Side-chain swaps in a minibinder against the probable Fe(2+)-trafficking protein

The target is the probable Fe(2+)-trafficking protein: MVRSVKCIRLGCEAEGLDFPPYPGELGKRIFDNVSKEAWSQWIKHQTMLVNEMRLNLADIKARKYLASQMEAYFFGEGADQPAGYIPPDK

The starting binder is: SLRLVRRILRRALRRMRRRMSRRAFRIARRLARKFLRLYRRRYRRNPSVSFNDVLLYFMFAEEDSDYPKAIEAFFLEVKRVADKASQ

This is the structural model for those sequences.
Amino acid sequence: MVRSVKCIRLGCEAEGLDFPPYPGELGKRIFDNVSKEAWSQWIKHQTMLVNEMRLNLADIKARKYLASQMEAYFFGEGADQPAGYIPPDK
Amino acid sequence: SLRLVRRILRRALRRMRRRMSRRAFRIARRLARKFLRLYRRRYRRNPSVSFNDVLLYFMFAEEDSDYPKAIEAFFLEVKRVADKASQ
């Protein structure tokens, strides 16, 4: 059966995700409150951040940055537009 | 499918074995086993589960502070092999 959620991003009932798309409490919060469509919009935004800022997903600082952006996008004041880049710390 | 995912992982590991130390490769094998376990679990609940969605989740869930290059190599090689398989 297709689950439905009250999508916090779209402001209406919409088809929910099949699985938590991100680990931990943030992932559970997204699973409960974010639709497939809204998640797809975030994935486009995340791809833009990765490409424009040349982020390396193997880098913990890049992953922490993206997690903070995802939280801001859905539950906060909004994600960054590509203006800043956090250099990897090796 | 589960069979395709096993084939992708096996091919990716063969390629990585040629390019890394024995220790790094053991980490890569551990990552492959963990990924397959996760994929199989989700596949059992929904056979339409996206390979790329599971891989992305796995990357965010797996933190191996001892060997970040092995995590990167695993992601890149698995994705490369998966992309070729889809042609």

All structures and binding outcomes here are computed predictions, not laboratory measurements.

The first design makes the swap Tyr57Lys in helix 3 of the binder, where the tyrosine lies against target Pro20, Pro21, Tyr22 and Pro23. With it, the binder is predicted to hold the target far more loosely. No reliable bound arrangement emerges, probably because a flexible, charged lysine cannot replace an aromatic face against this proline-rich loop. The starting binder remains the template, the best design so far, on which each new swap is made.

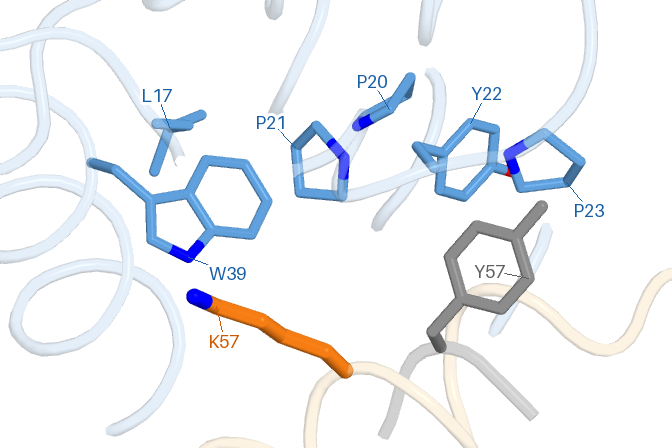
Tyr57Lys near target Pro20 to Pro23, with the old side chain gray, the new one orange and target residues blue. Dashes in these pictures mark polar contacts in a single prediction; the text counts only contacts that most of the models share.

Phe60Asn, also in helix 3, replaces a ring that touches target Tyr22, Pro23 and Arg63. In the prediction, this looks like an improvement. Asn60 keeps Tyr22 and Pro23 but leaves Arg63, while binder Phe75 gains target Leu57 and Ala58, and binder Leu76 gains Ala58. The smaller residue may let helix 4 settle onto the target. Asn60 joins the template.

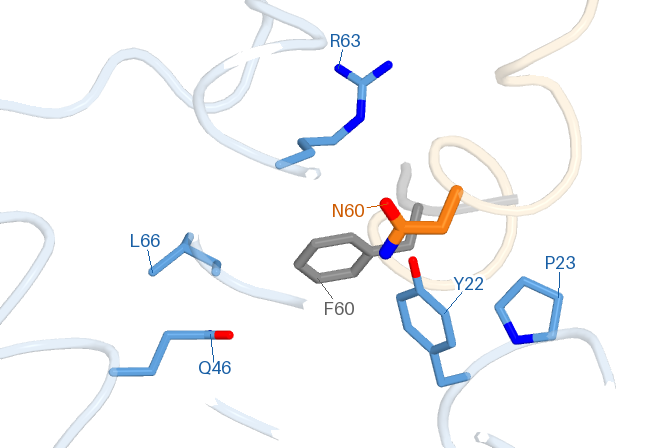
Phe60Asn beside target Tyr22, Pro23 and Arg63.

Asn60His changes that asparagine, which rests on target Tyr22 and Pro23. Against the template, it loses on predicted affinity. Histidine keeps both contacts and reaches target Arg63 as phenylalanine does, suggesting that a ring extending that far brings no benefit. Asn60 stays.

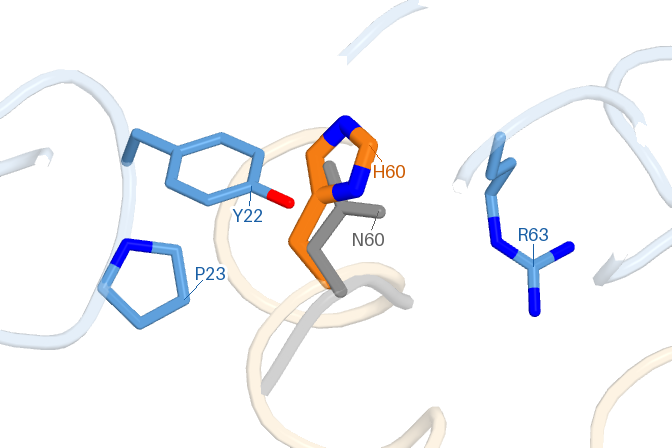
Asn60His with target Tyr22, Pro23 and Arg63.

The next design pairs Asn46Ala with Phe75Tyr. Binder Asn46, in a loop, hydrogen-bonds to target Asp18 and touches Phe19, while Phe75 in helix 4 meets target Leu57 and Ala58. Modelled target engagement improves. Ala46 touches Asp18 and Phe19 without the hydrogen bond, and Tyr75 keeps the same partners. The contacts do not explain the gain, and neither swap can be credited alone. Both enter the template.

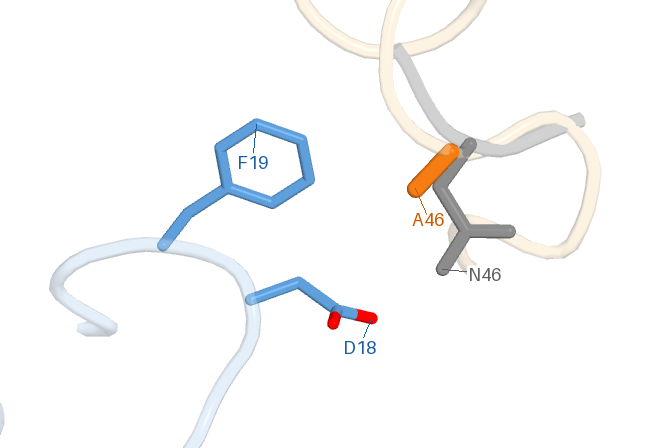
Asn46Ala beside target Asp18 and Phe19.

Leu76Asn alters the helix 4 residue resting on target Ala58. With this swap, the binder is expected to bind far more loosely. It cannot be placed on the target with confidence, perhaps because a polar amide is costly against a nonpolar patch. Leu76 stays.

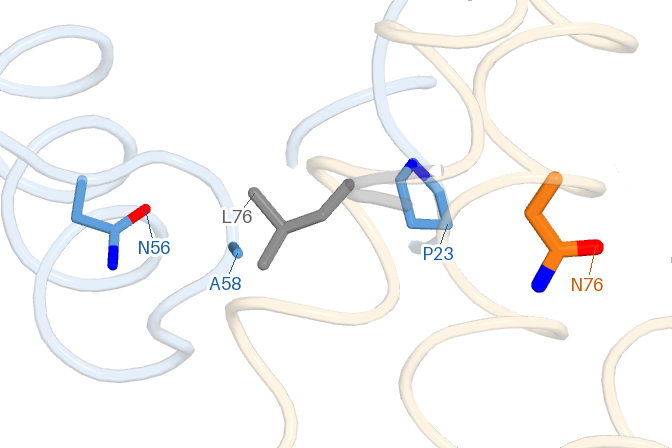
Leu76Asn laid onto the template's pose, near target Pro23, Asn56 and Ala58.

Asn60Phe restores the original ring where asparagine touches target Tyr22 and Pro23. As modelled, it looks like a step backward. Phe60 adds target Arg63, which also gains a backbone hydrogen bond from binder Met59, but binder Leu76 loses target Ala58. This supports the idea that bulk here hinders the seating of helix 4. The template is unchanged.

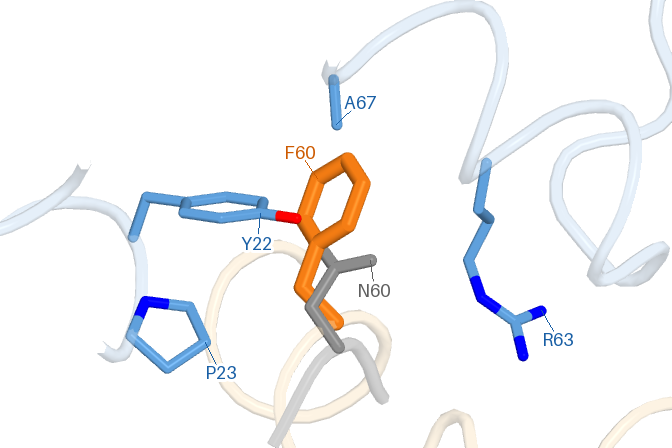
Asn60Phe among target Tyr22, Pro23, Arg63 and Ala67.

Ile71Leu changes a helix 4 residue with no lasting hold on the target. This design wins on predicted affinity and becomes the template. Leu71 only grazes target Arg63, which hardly explains the gain. Leucine's greater preference for helices may help.

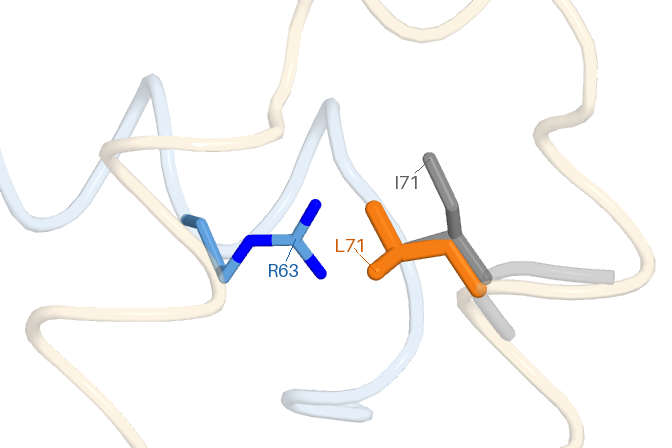
Ile71Leu near target Arg63.

Leu76Asn is now made on the Leu71 template, again replacing the contact with target Ala58. Computed engagement falls sharply. Asn76 finds no consistent partner and the binder shifts, so its Arg45 and Ala46 lose target Phe19 and its Tyr57 loses target Pro20. A polar group here appears to unsettle even distant contacts. Leu76 is kept.

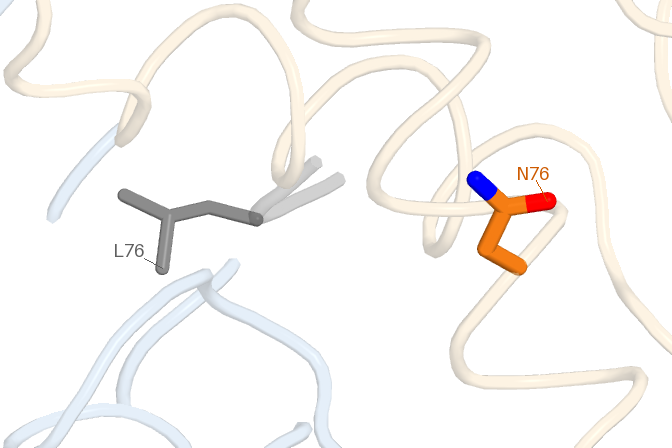
Leu76Asn with the template laid onto the variant's pose, and no target residue near enough to draw.

Glu63Phe replaces a binder loop residue that, in this template, touches target Ile60 and forms a salt bridge with Lys64. The binder is predicted to bind more loosely. Phe63 retains only Ile60, so the lost charge pairing is the likely cost. Glu63 stays.

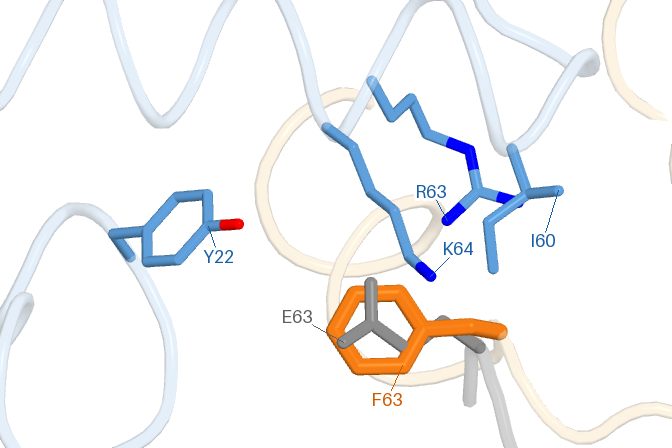
Glu63Phe with target Ile60, Arg63 and Lys64.

Glu63Ile and Tyr75Leu come together, replacing the glutamate at target Ile60 and Lys64 and the tyrosine on target Leu57 and Ala58. In the prediction, the pair looks like a large step backward. Ile63 touches both partners without a salt bridge, and Leu75 leaves its patch and merely brushes target Arg63, although binder Met59 picks up Leu57. The missing charge, the missing ring or both could be responsible. Neither swap is kept.

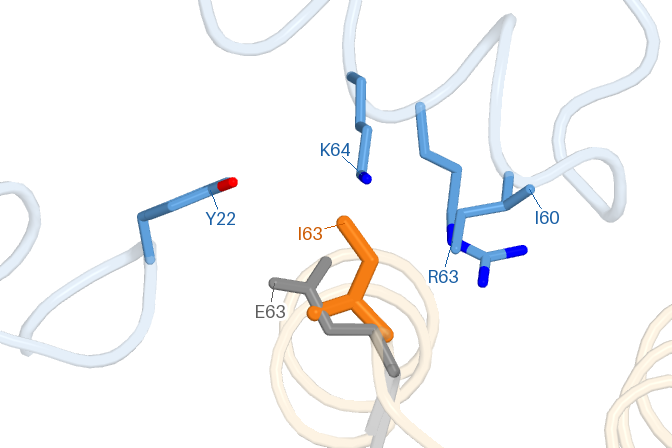
Glu63Ile with target Ile60, Arg63 and Lys64.

Ala46Val enlarges the loop residue lying against target Asp18 and Phe19. It loses heavily on predicted affinity, and no dependable complex emerges. The branched valine may crowd this spot or strain the loop. Ala46 stays.

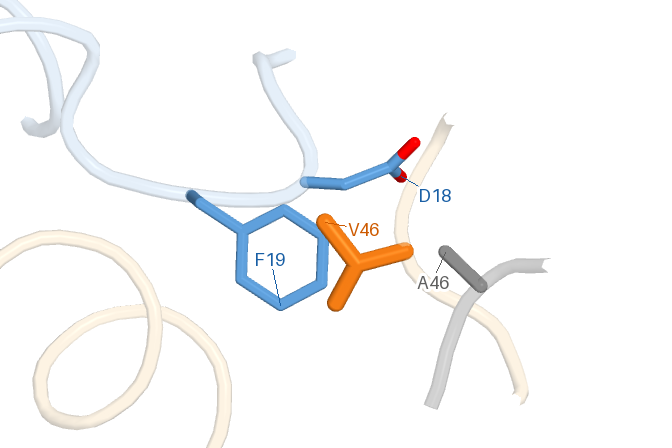
Ala46Val laid onto the template's pose, beside target Asp18 and Phe19.

Ala46Gly instead removes the methyl group that meets target Asp18 and Phe19. Modelled engagement is reduced. Gly46 makes only a glancing contact with Phe19 and probably loosens the loop. Alanine, between glycine and valine in size, remains in the template.

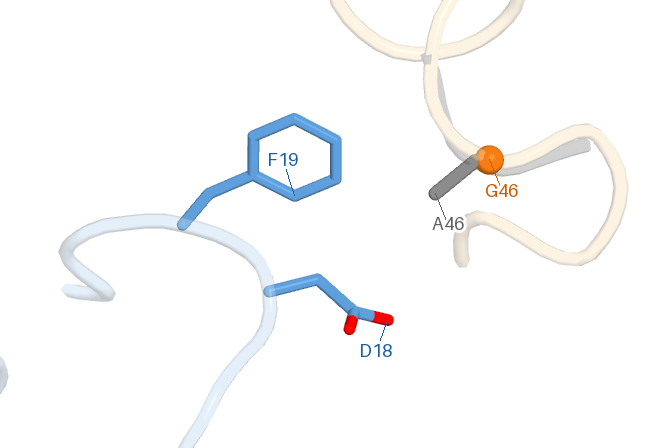
Ala46Gly beside target Asp18 and Phe19.

Arg42Glu reverses a charge in helix 2, where the arginine lies on target Phe19 and hydrogen-bonds to the backbone of Pro20. The binder is expected to bind far more loosely. Glu42 keeps Phe19 but not the hydrogen bond, and Phe19 trades binder Arg45 and Ala46 for Val54 and Tyr57. Glutamate cannot donate to a backbone carbonyl, which plausibly removes an anchor for this loop. Arg42 stays.

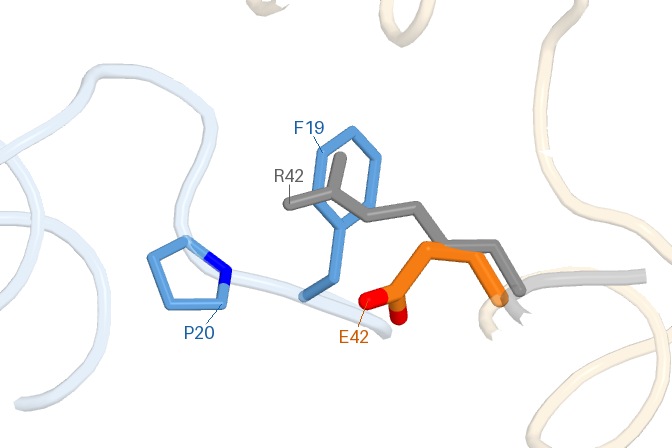
Arg42Glu with target Phe19 and Pro20.

Leu76Ala shortens the side chain on target Ala58. As computed, it looks like a wash. Ala76 has no persistent target contact, so leucine's contact seems dispensable, and asparagine's penalty more likely reflects polarity or a poor fit to the helix than lost packing. The template keeps Leu76.

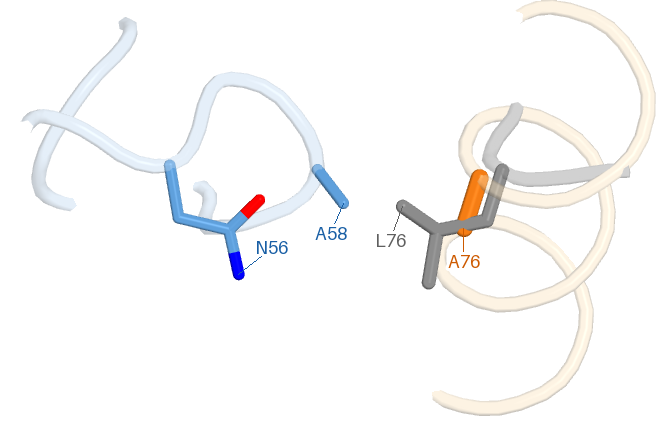
Leu76Ala near target Asn56 and Ala58.

Asn60His is made again, at target Tyr22 and Pro23, now in a binder carrying Ala46, Leu71 and Tyr75. It ties with the template on predicted affinity. Histidine once more adds target Arg63, so these contacts do not explain why its earlier penalty disappears. The intervening swaps may make it easier to accommodate. Asn60 is retained.

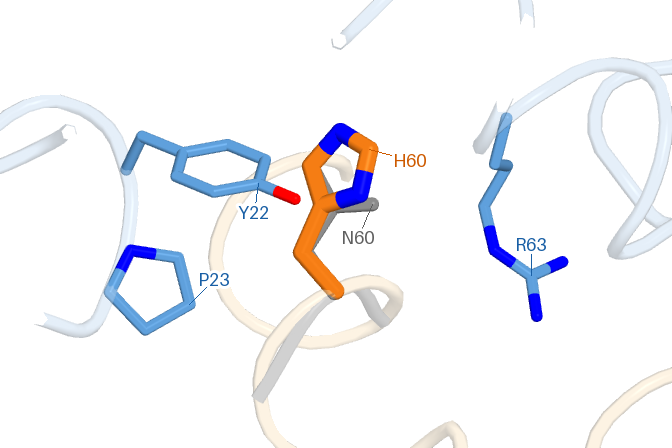
Asn60His on the updated template, with target Tyr22, Pro23 and Arg63.

Asp53Gln changes a helix 3 residue that only skims target Trp39. Predicted engagement improves. Gln53 hydrogen-bonds to Trp39 and lies against target Ile43, while binder Leu56 gains target Arg63. The longer, neutral side chain probably reaches this largely nonpolar surface more comfortably than a short carboxylate. Gln53 is carried forward.

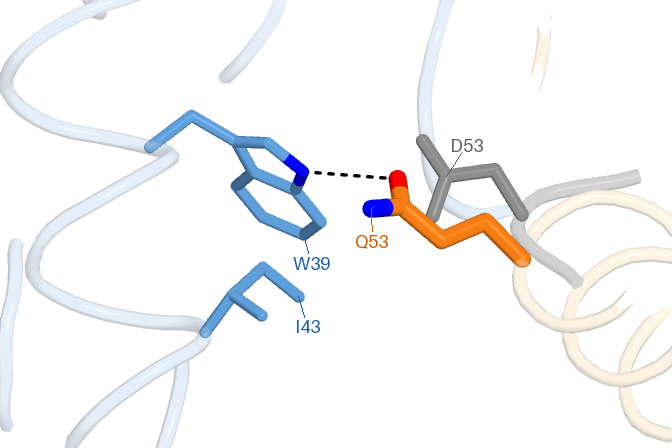
Asp53Gln with target Trp39 and Ile43.

The best design overall carries Asn46Ala, Asp53Gln, Phe60Asn, Ile71Leu and Phe75Tyr. It is predicted to bind far better than the start, with a confidently modelled interface.

Its sequence is: SLRLVRRILRRALRRMRRRMSRRAFRIARRLARKFLRLYRRRYRRAPSVSFNQVLLYFMNAEEDSDYPKALEAFYLEVKRVADKASQ

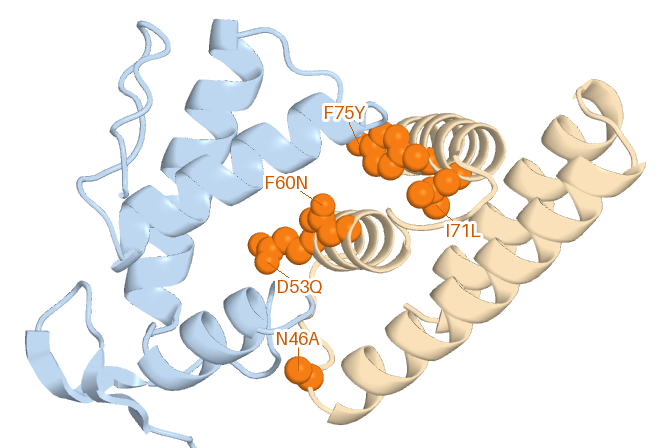
The whole final complex, with the target pale blue, the binder pale orange and side chains that differ from the start as orange spheres.

The predictions favor a binder that holds the target loop from Asp18 to Pro23, with an aromatic Tyr57 against the prolines and Arg42 lying on target Phe19 while bonding to the Pro20 backbone. Lysine at binder position 57 and glutamate at 42 are both heavily penalized. Along the same loop, binder position 46 prefers alanine to glycine and especially to valine. Position 60 favors a compact asparagine, with phenylalanine worse and histidine at best equal.

Beyond that loop, the predictions favor glutamine at binder position 53, reaching target Trp39 and Ile43, and leucine over isoleucine at 71. Binder Tyr75 covers target Leu57 and Ala58, though its contribution is never isolated. Binder position 76 accepts leucine or alanine, both nonpolar and suited to a helix, but not asparagine. Glutamate is preferred to phenylalanine at binder position 63, although its salt bridge is not among the final design's contacts. Added hydrophobic bulk at binder positions 46, 60 and 63 is best avoided, even where it touches more of the target.